Student: The target is an ABM domain-containing protein, with this sequence: METMMISYRVRPEHLEEHLVLLRAVHEEVARTRPGGLRYQTLRLDDGLSFVDVVMGPELPGPLPGLAAFRRFRADLDDRCEQRSMSGFSVVGSYGFGD

The starting design is a 92-residue minibinder: MSKQQLEAIKILKKGVKKQKKRSGKKKQREQFQKMIDELDKIHRNNDTDPNKLKAVATQLFWDVEVVPGADNKEAKREAKEVRKKVKKLLAQ

Predicted structure:
């Protein structure tokens, strides 16, 4: 099981565009139901910071095959700053369905 | 810092530099440079956390896999191989 956490802050002038692109990704994921993928995006309380949590048997897995994901990712670095990535291990979990 | 960790840094830097050289887009080149800078920071600080090196390897593969490049198939294969080598070295 591979893991990736991606954290970034979206520049205010790009926020509206970012939300459209991000919603399209999650809509396509929900519609196509790619196997083995666990994918969640958190919007932090500042309204500009986002955390993507991704898990699967091999990452990035099915994501590059999704048109909405390619559109979202293509200019992500132009829309945001402070993008960082890290693997992670689950130390504990409660209340999340699976 | 272990011999395996030093070898992993060497393999990662070579792999990231190769992908940076392939990239025609300034933003992609900047992202790969950030990975090189992180590896230099890990080495300079004698940071022995193997998860930091594994994260750079995953980040390299992730950015190659999802961002268009000049020779996407070859670049993906090379990034995957770098990641595999690093995981093996750090699995000790």
């Amino acid at each position: 099981m591979e893991t990736m956490m991606i954290s970034y802050r979206v520049r205010p002038e790009h926020l509206e565009e970012h939300l459209v692109l991000l919603r399209a990704v999650h809509e396509e994921v929900a519609r196509t139901r790619p196997g083995g993928l666990r994918y969640q995006t958190l919007r932090l309380d500042d309204g500009l910071s986002f955390v993507d949590v991704v898990m699967g048997p091999e990452l990035p897995g099915p994501l590059p095959g999704l048109a909405a994901f390619r559109r979202f990712r293509a200019d992500l670095d132009d829309r945001c700053e402070q993008r960082s990535m890290s693997g992670f291990s689950v130390v504990g979990s409660y209340g999340f369905g699976d | 810092m272990s011999k395996q960790q030093l070898e992993a840094i060497k393999i990662l830097k070579k792999g990231v530099k190769k992908q940076k050289k392939r990239s025609g887009k300034k933003k992609q080149r900047e992202q790969f440079q950030k990975m090189i800078d992180e590896l230099d920071k890990i080495h300079r600080n004698n940071d022995t956390d193997p998860n930091k090196l594994k994260a750079v390897a995953t980040q390299l593969f992730w950015d190659v896999e999802v961002v268009p490049g000049a020779d996407n198939k070859e670049a993906k294969r090379e990034a995957k191989e770098v990641r595999k080598k690093v995981k093996k070295l750090l699995a000790q």

Where do they meet?

Tutor: Binder helix 3 lies across a hydrophobic patch that includes target Met4, Ile6, Val54, Leu59, Pro60 and Met85. Charged target residues border it, among them Glu2, Arg73 and Arg83, and binder helices 2 and 4 add flanking contacts. The binder has an Arg83 too, so keep the chains apart. All the structures and binding changes here are computational predictions, not experimental observations.

Student: We compare each variant with the incumbent, the best design so far. What does Q31R do to the starting binder?

Tutor: It is predicted to be tolerated, so the start remains the incumbent. Gln31, on binder helix 2, rests against target Arg83. Arginine forms a salt bridge with target Asp77 but also approaches the positive target Arg73 and Arg83. Attraction and repulsion may cancel.

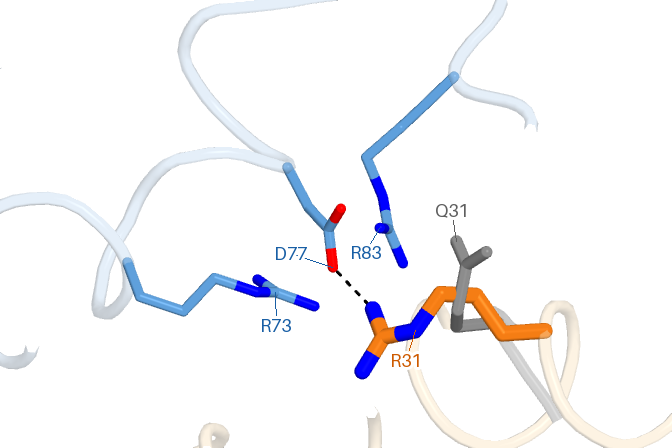
Q31R with target Arg73, Asp77 and Arg83, showing the old side chain in gray, the new in orange and target residues in blue. The close-ups each come from a single predicted structure, whose polar contacts are dashed; some don't hold up in repeat predictions, and the text doesn't count them.

Student: What about A55I with V67Y?

Tutor: Predicted binding is about the same, and neither is kept. On binder helix 3, Ala55 grazes target Gly87, and isoleucine only brushes Met85, Ser86 and Gly87. Binder loop residue 67 stays at the fringe of target Arg73, although its neighbor Pro68 gains contact there. The added bulk seems to find little to grip.

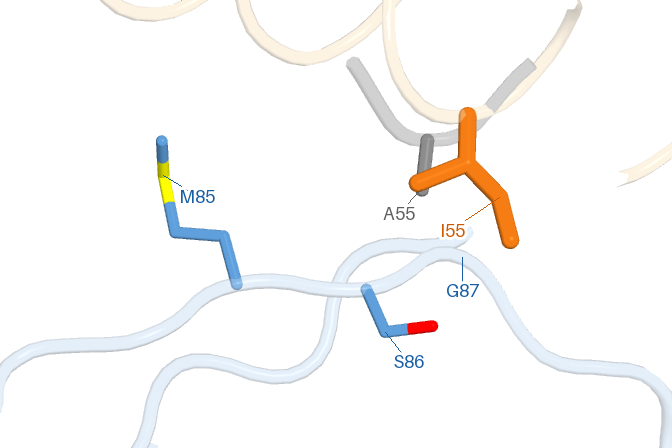
A55I beside target Met85, Ser86 and Gly87.

Student: And Q31R together with V66E?

Tutor: The pair is predicted to be tolerated, without displacing the incumbent. Binder Arg31 again meets mixed charges. Val66, on helix 3, touches target Pro60, Phe69 and Arg73, whereas glutamate keeps only Arg73, forming a salt bridge. That may offset the lost nonpolar contact, but the two substitutions could also influence each other.

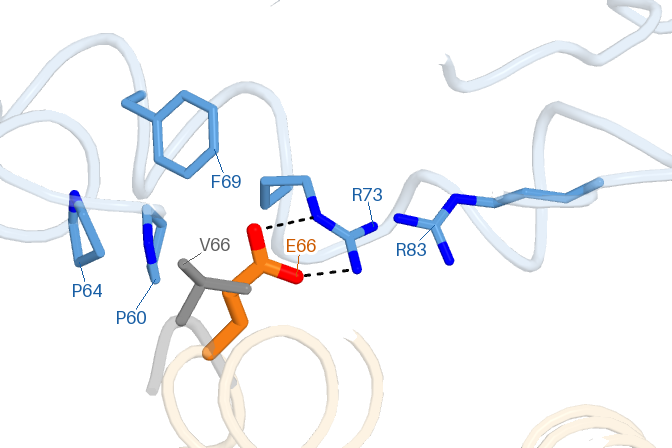
V66E with target Pro60, Pro64, Phe69, Arg73 and Arg83.

Student: How does V66T fare?

Tutor: This variant is predicted to bind more tightly and becomes the incumbent. Threonine is branched like valine and retains the contacts with target Pro60, Phe69 and Arg73, while adding a hydrogen bond to Arg73. Binder Gln28 also bonds to that arginine, though binder Glu65 loses target Pro64. A similar shape with a hydroxyl plausibly suits this partly polar spot.

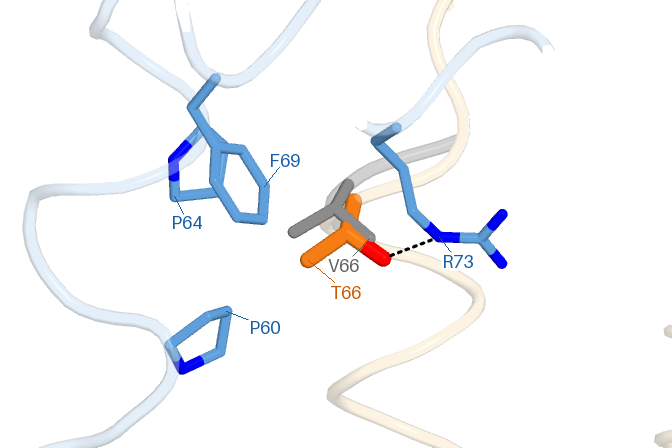
V66T among target Pro60, Pro64, Phe69 and Arg73.

Student: What happens with W62V?

Tutor: It is predicted to be severely damaging and is dropped. Trp62 reaches from binder helix 3 to target Met4, Ile6, Val54, Leu59, Pro60, Leu63 and Met85. With valine, the binder cannot be placed reliably, so there are no new contacts to interpret. The large indole ring probably anchors the interface by covering a surface that valine cannot span.

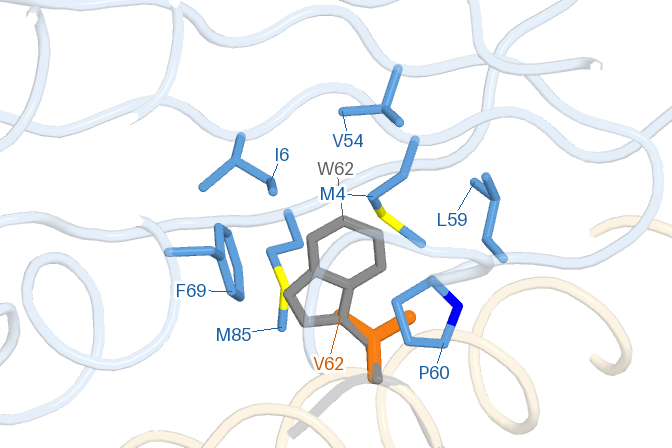
W62V with target Met4, Ile6, Val54, Leu59, Pro60, Phe69 and Met85.

Student: And T66E?

Tutor: The variant is predicted to bind more weakly, so Thr66 stays. Glutamate holds no stable contact here, giving up target Pro60, Phe69 and Arg73. Binder Gln28 loses its hydrogen bond, Trp62 loses target Met4, and Lys27 nears the like-charged target Arg11. Glutamate's earlier tolerance involves a different comparison, against valine and alongside Q31R.

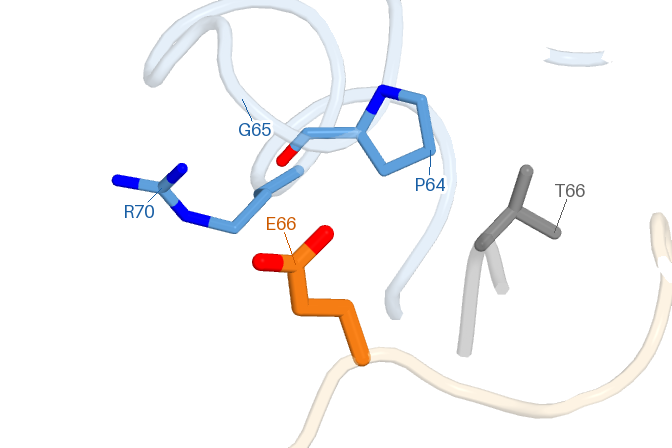
T66E near target Pro64, Gly65 and Arg70, with the old binder superimposed on the new pose.

Student: What does D63F do?

Tutor: It is predicted to be damaging and is set aside. Asp63, on binder helix 3, forms salt bridges with target Arg73 and Arg83 and touches Met85. Phenylalanine lies against target Arg83 and Met85 but offers no charge, and the hydrogen bonds from binder Gln28 and Thr66 disappear too. Nonpolar contact apparently cannot replace an acid between these arginines.

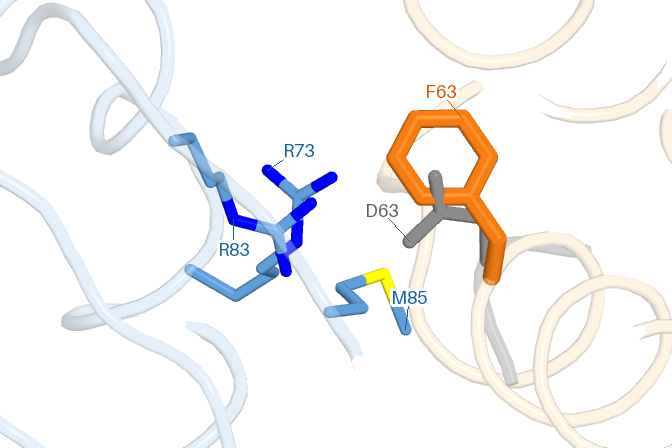
D63F facing target Arg73, Arg83 and Met85.

Student: How about Q31M with R83A?

Tutor: Together they are predicted to weaken binding, so the incumbent stands. Binder Gln31 hydrogen-bonds to the backbone of target Arg83, a residue methionine only skims. On helix 4, the binder's own Arg83 pairs with target Glu2 and bonds to the Leu59 backbone, while alanine does neither. Binder Gln28 and Gln59 also lose hydrogen bonds. This variant alone cannot apportion the blame.

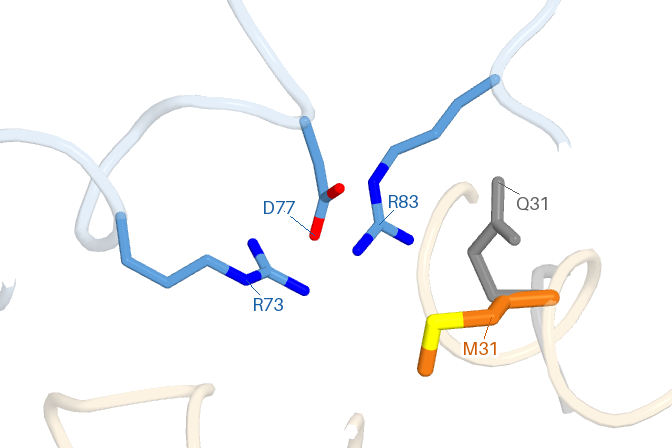
Q31M near target Arg73, Asp77 and Arg83.

Student: What is the effect of F61Y?

Tutor: It is predicted to be neutral and is not adopted. Phe61, on binder helix 3, leans on target Pro60, and tyrosine reaches Leu59 as well. Meanwhile binder Gln31 loses its packing against target Arg83, and Lys27 approaches target Arg11. These small shifts may balance.

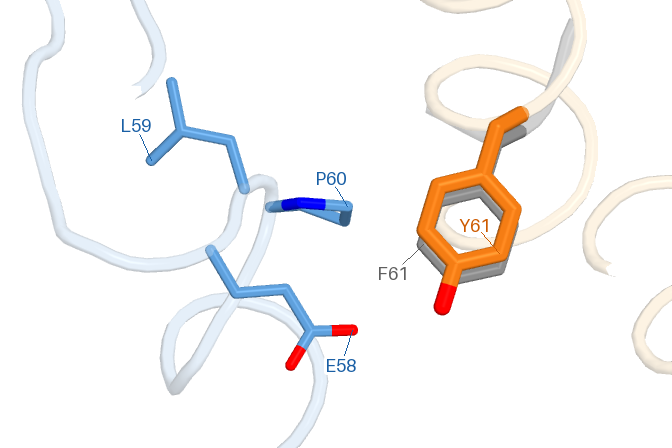
F61Y beside target Glu58, Leu59 and Pro60.

Student: And R83L in the binder?

Tutor: Leucine is predicted to be tolerated, though arginine stays. It trades the links to target Glu2 and Leu59 for nonpolar contact with Pro60. Binder Trp62 gains contacts with target Pro60 and Pro64, and Glu65 pairs with target Arg70. Against that, binder Glu65 and Thr66 leave Pro60, and Gln28 loses its hydrogen bond. The salt bridge from position 83 thus appears replaceable.

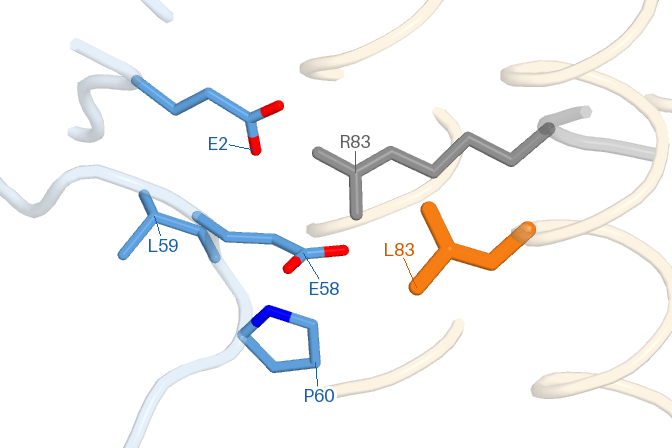
Binder R83L with target Glu2, Glu58, Leu59 and Pro60.

Student: What about D63E?

Tutor: This substitution is predicted to be advantageous and joins V66T in the incumbent. Glutamate keeps the salt bridges to target Arg73 and Arg83, and its extra reach may improve their geometry. Binder Lys27 gains a hydrogen bond to the backbone of target Cys80, and binder Arg83 meets target Glu58. There are apparent costs: Glu63 sits near the negative target Asp77, contact with target Met85 thins, and binder Gln28 and Thr66 lose their hydrogen bonds to Arg73.

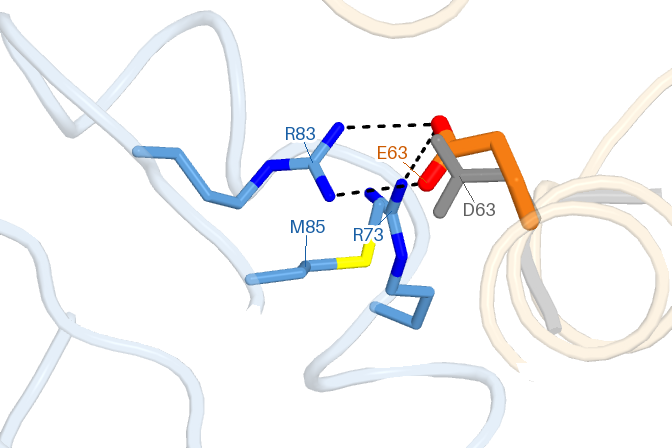
D63E facing target Arg73, Arg83 and Met85.

Student: How do Q59K and F61V fare together?

Tutor: The variant is predicted to bind more tightly, and both are carried forward. On binder helix 3, Lys59 preserves glutamine's contacts with target Met4 and Met85, including a backbone hydrogen bond, and adds Ser86. Val61 only grazes target Leu59 and Pro60, making less contact than phenylalanine. Binder Thr58 gains target Met4, and Trp62 regains Met85. The helix may settle better, but this pair alone cannot show which substitution matters.

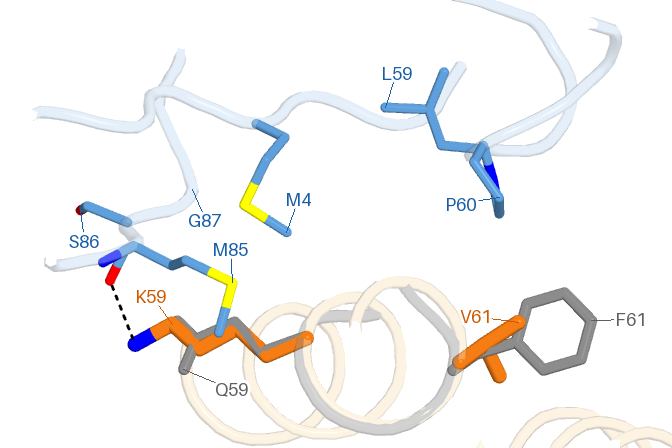
Q59K and F61V with target Met4, Leu59, Pro60, Met85, Ser86 and Gly87.

Student: And E38Q with T58I?

Tutor: Little change in binding is predicted, and neither is retained. Position 38, on binder helix 2, has no lasting target contact either way. Thr58, on helix 3, touches target Glu2, Met4 and Leu59, while isoleucine keeps only Glu2. Binder Gln31 gains target Met85 as Lys59 loses Ser86. Greater hydrophobicity does not guarantee closer packing.

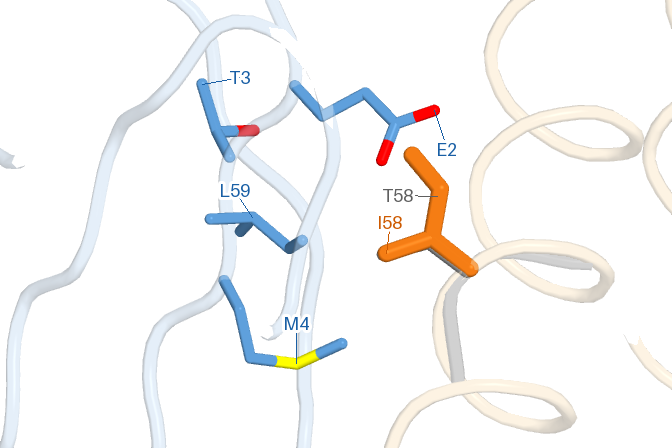
T58I near target Glu2, Thr3, Met4 and Leu59.

Student: What does the reversal K59Q do?

Tutor: It is predicted to be tolerated, and the incumbent keeps lysine. Glutamine still contacts target Met4 and Met85, but without Ser86 or the backbone hydrogen bond, and binder Thr58 loses Met4. Since Val61 remains, F61V is the likelier source of the earlier gain. Its own sparse contacts do not explain why.

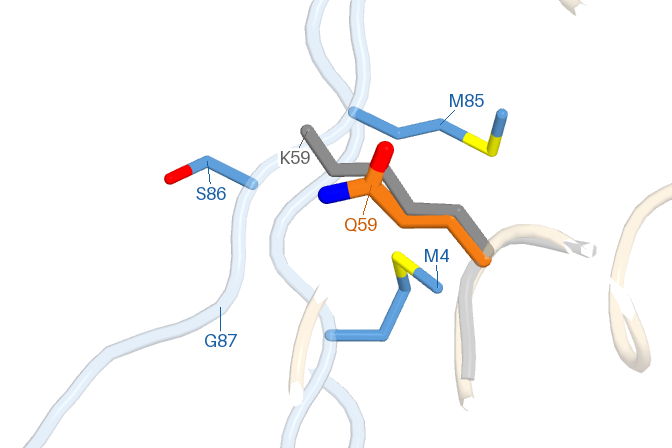
K59Q beside target Met4, Met85, Ser86 and Gly87.

Student: What happens with K25M and E63I?

Tutor: This variant is predicted to bind far more weakly and is discarded. Binder loop residue 25 merely shifts from brushing target Ala74 to brushing Asp77. Ile63 touches target Met85 but forfeits the salt bridges to Arg73 and Arg83, and binder Gln31, Lys34 and Thr58 lose contacts too. Given D63F, losing the acid is the probable cause, although K25M is not tested separately.

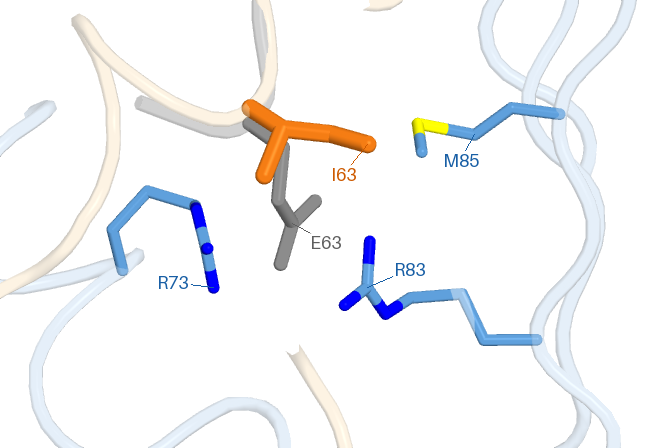
E63I facing target Arg73, Arg83 and Met85.

Student: How about A55S?

Tutor: Serine is predicted to be neutral, so Ala55 stays. A glancing contact with target Gly87 becomes a hydrogen bond to its backbone. At the interface's edge, that bond may be worth little more than the bonds to water it replaces.

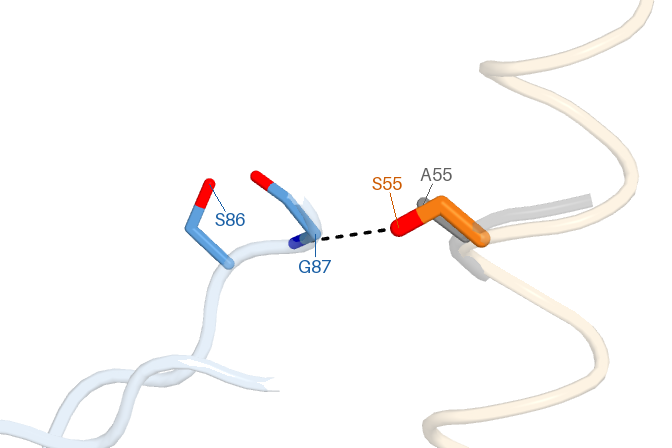
A55S beside target Ser86 and Gly87.

Student: And Q31M on its own?

Tutor: It is predicted to be tolerated, leaving the incumbent in place. Methionine lies against target Arg83 and Met85, perhaps compensating for the backbone hydrogen bonds lost from binder Gln31 and Lys34. This points toward R83A in the earlier damaging pair, though the surrounding design now differs.

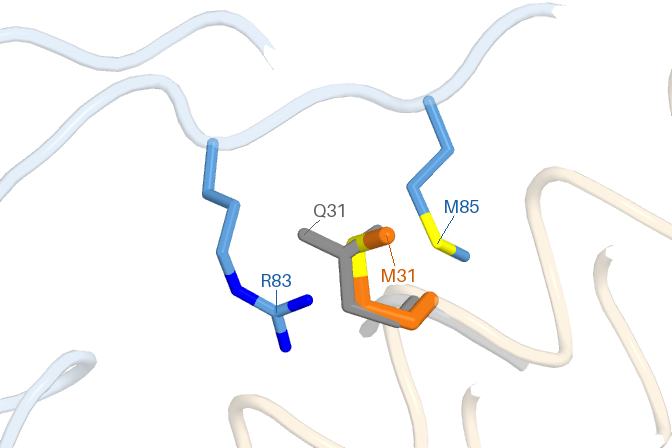
Q31M with target Arg83 and Met85.

Student: What about Q31R with V67G?

Tutor: Predicted binding hardly changes, and neither is adopted. Binder Arg31 exchanges glutamine's contacts with target Arg83 for a salt bridge to Asp77, while sitting near that arginine's like charge. Gly67, like valine, only skims target Arg73. Binder Lys34, Thr58 and Trp62 shed some contact without an evident net cost.

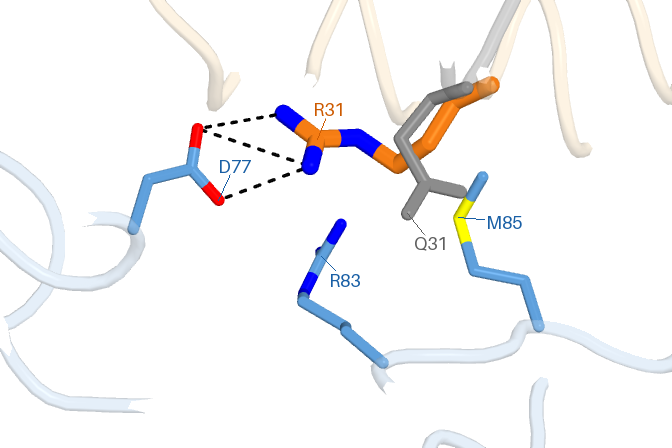
Q31R near target Asp77, Arg83 and Met85.

Student: Which design ranks best overall?

Tutor: The one carrying Q59K, F61V, D63E and V66T. It is predicted to bind far more tightly than the start, with a confidently modelled interface. Its sequence is: MSKQQLEAIKILKKGVKKQKKRSGKKKQREQFQKMIDELDKIHRNNDTDPNKLKAVATKLVWEVETVPGADNKEAKREAKEVRKKVKKLLAQ

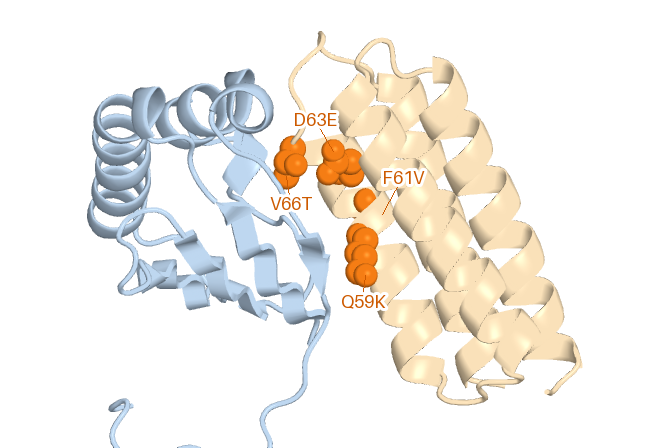
The final complex, with the target pale blue, the binder pale orange and side chains that differ from the start as orange spheres.

Student: So what does this target want from a binder?

Tutor: The predictions favor an interface carried by helix 3. Binder position 62 calls for a large hydrophobic side chain, here tryptophan, over the patch around target Met4, Ile6 and Val54. Position 63 calls for an acid, preferably glutamate, between target Arg73 and Arg83. Compact, polar threonine suits position 66, beside target Pro60, Phe69 and Arg73, and valine is probably preferable to an aromatic ring at 61.

Binder positions 31, 55, 59 and 67 appear permissive, and an extra hydrogen bond or salt bridge there need not improve predicted binding. Binder position 83 accepts arginine or leucine, both long enough to reach the target, while alanine is suspect. Above all, the predictions argue against shrinking Trp62, replacing the acid at 63 with a hydrophobic residue, or exchanging Thr66 for glutamate.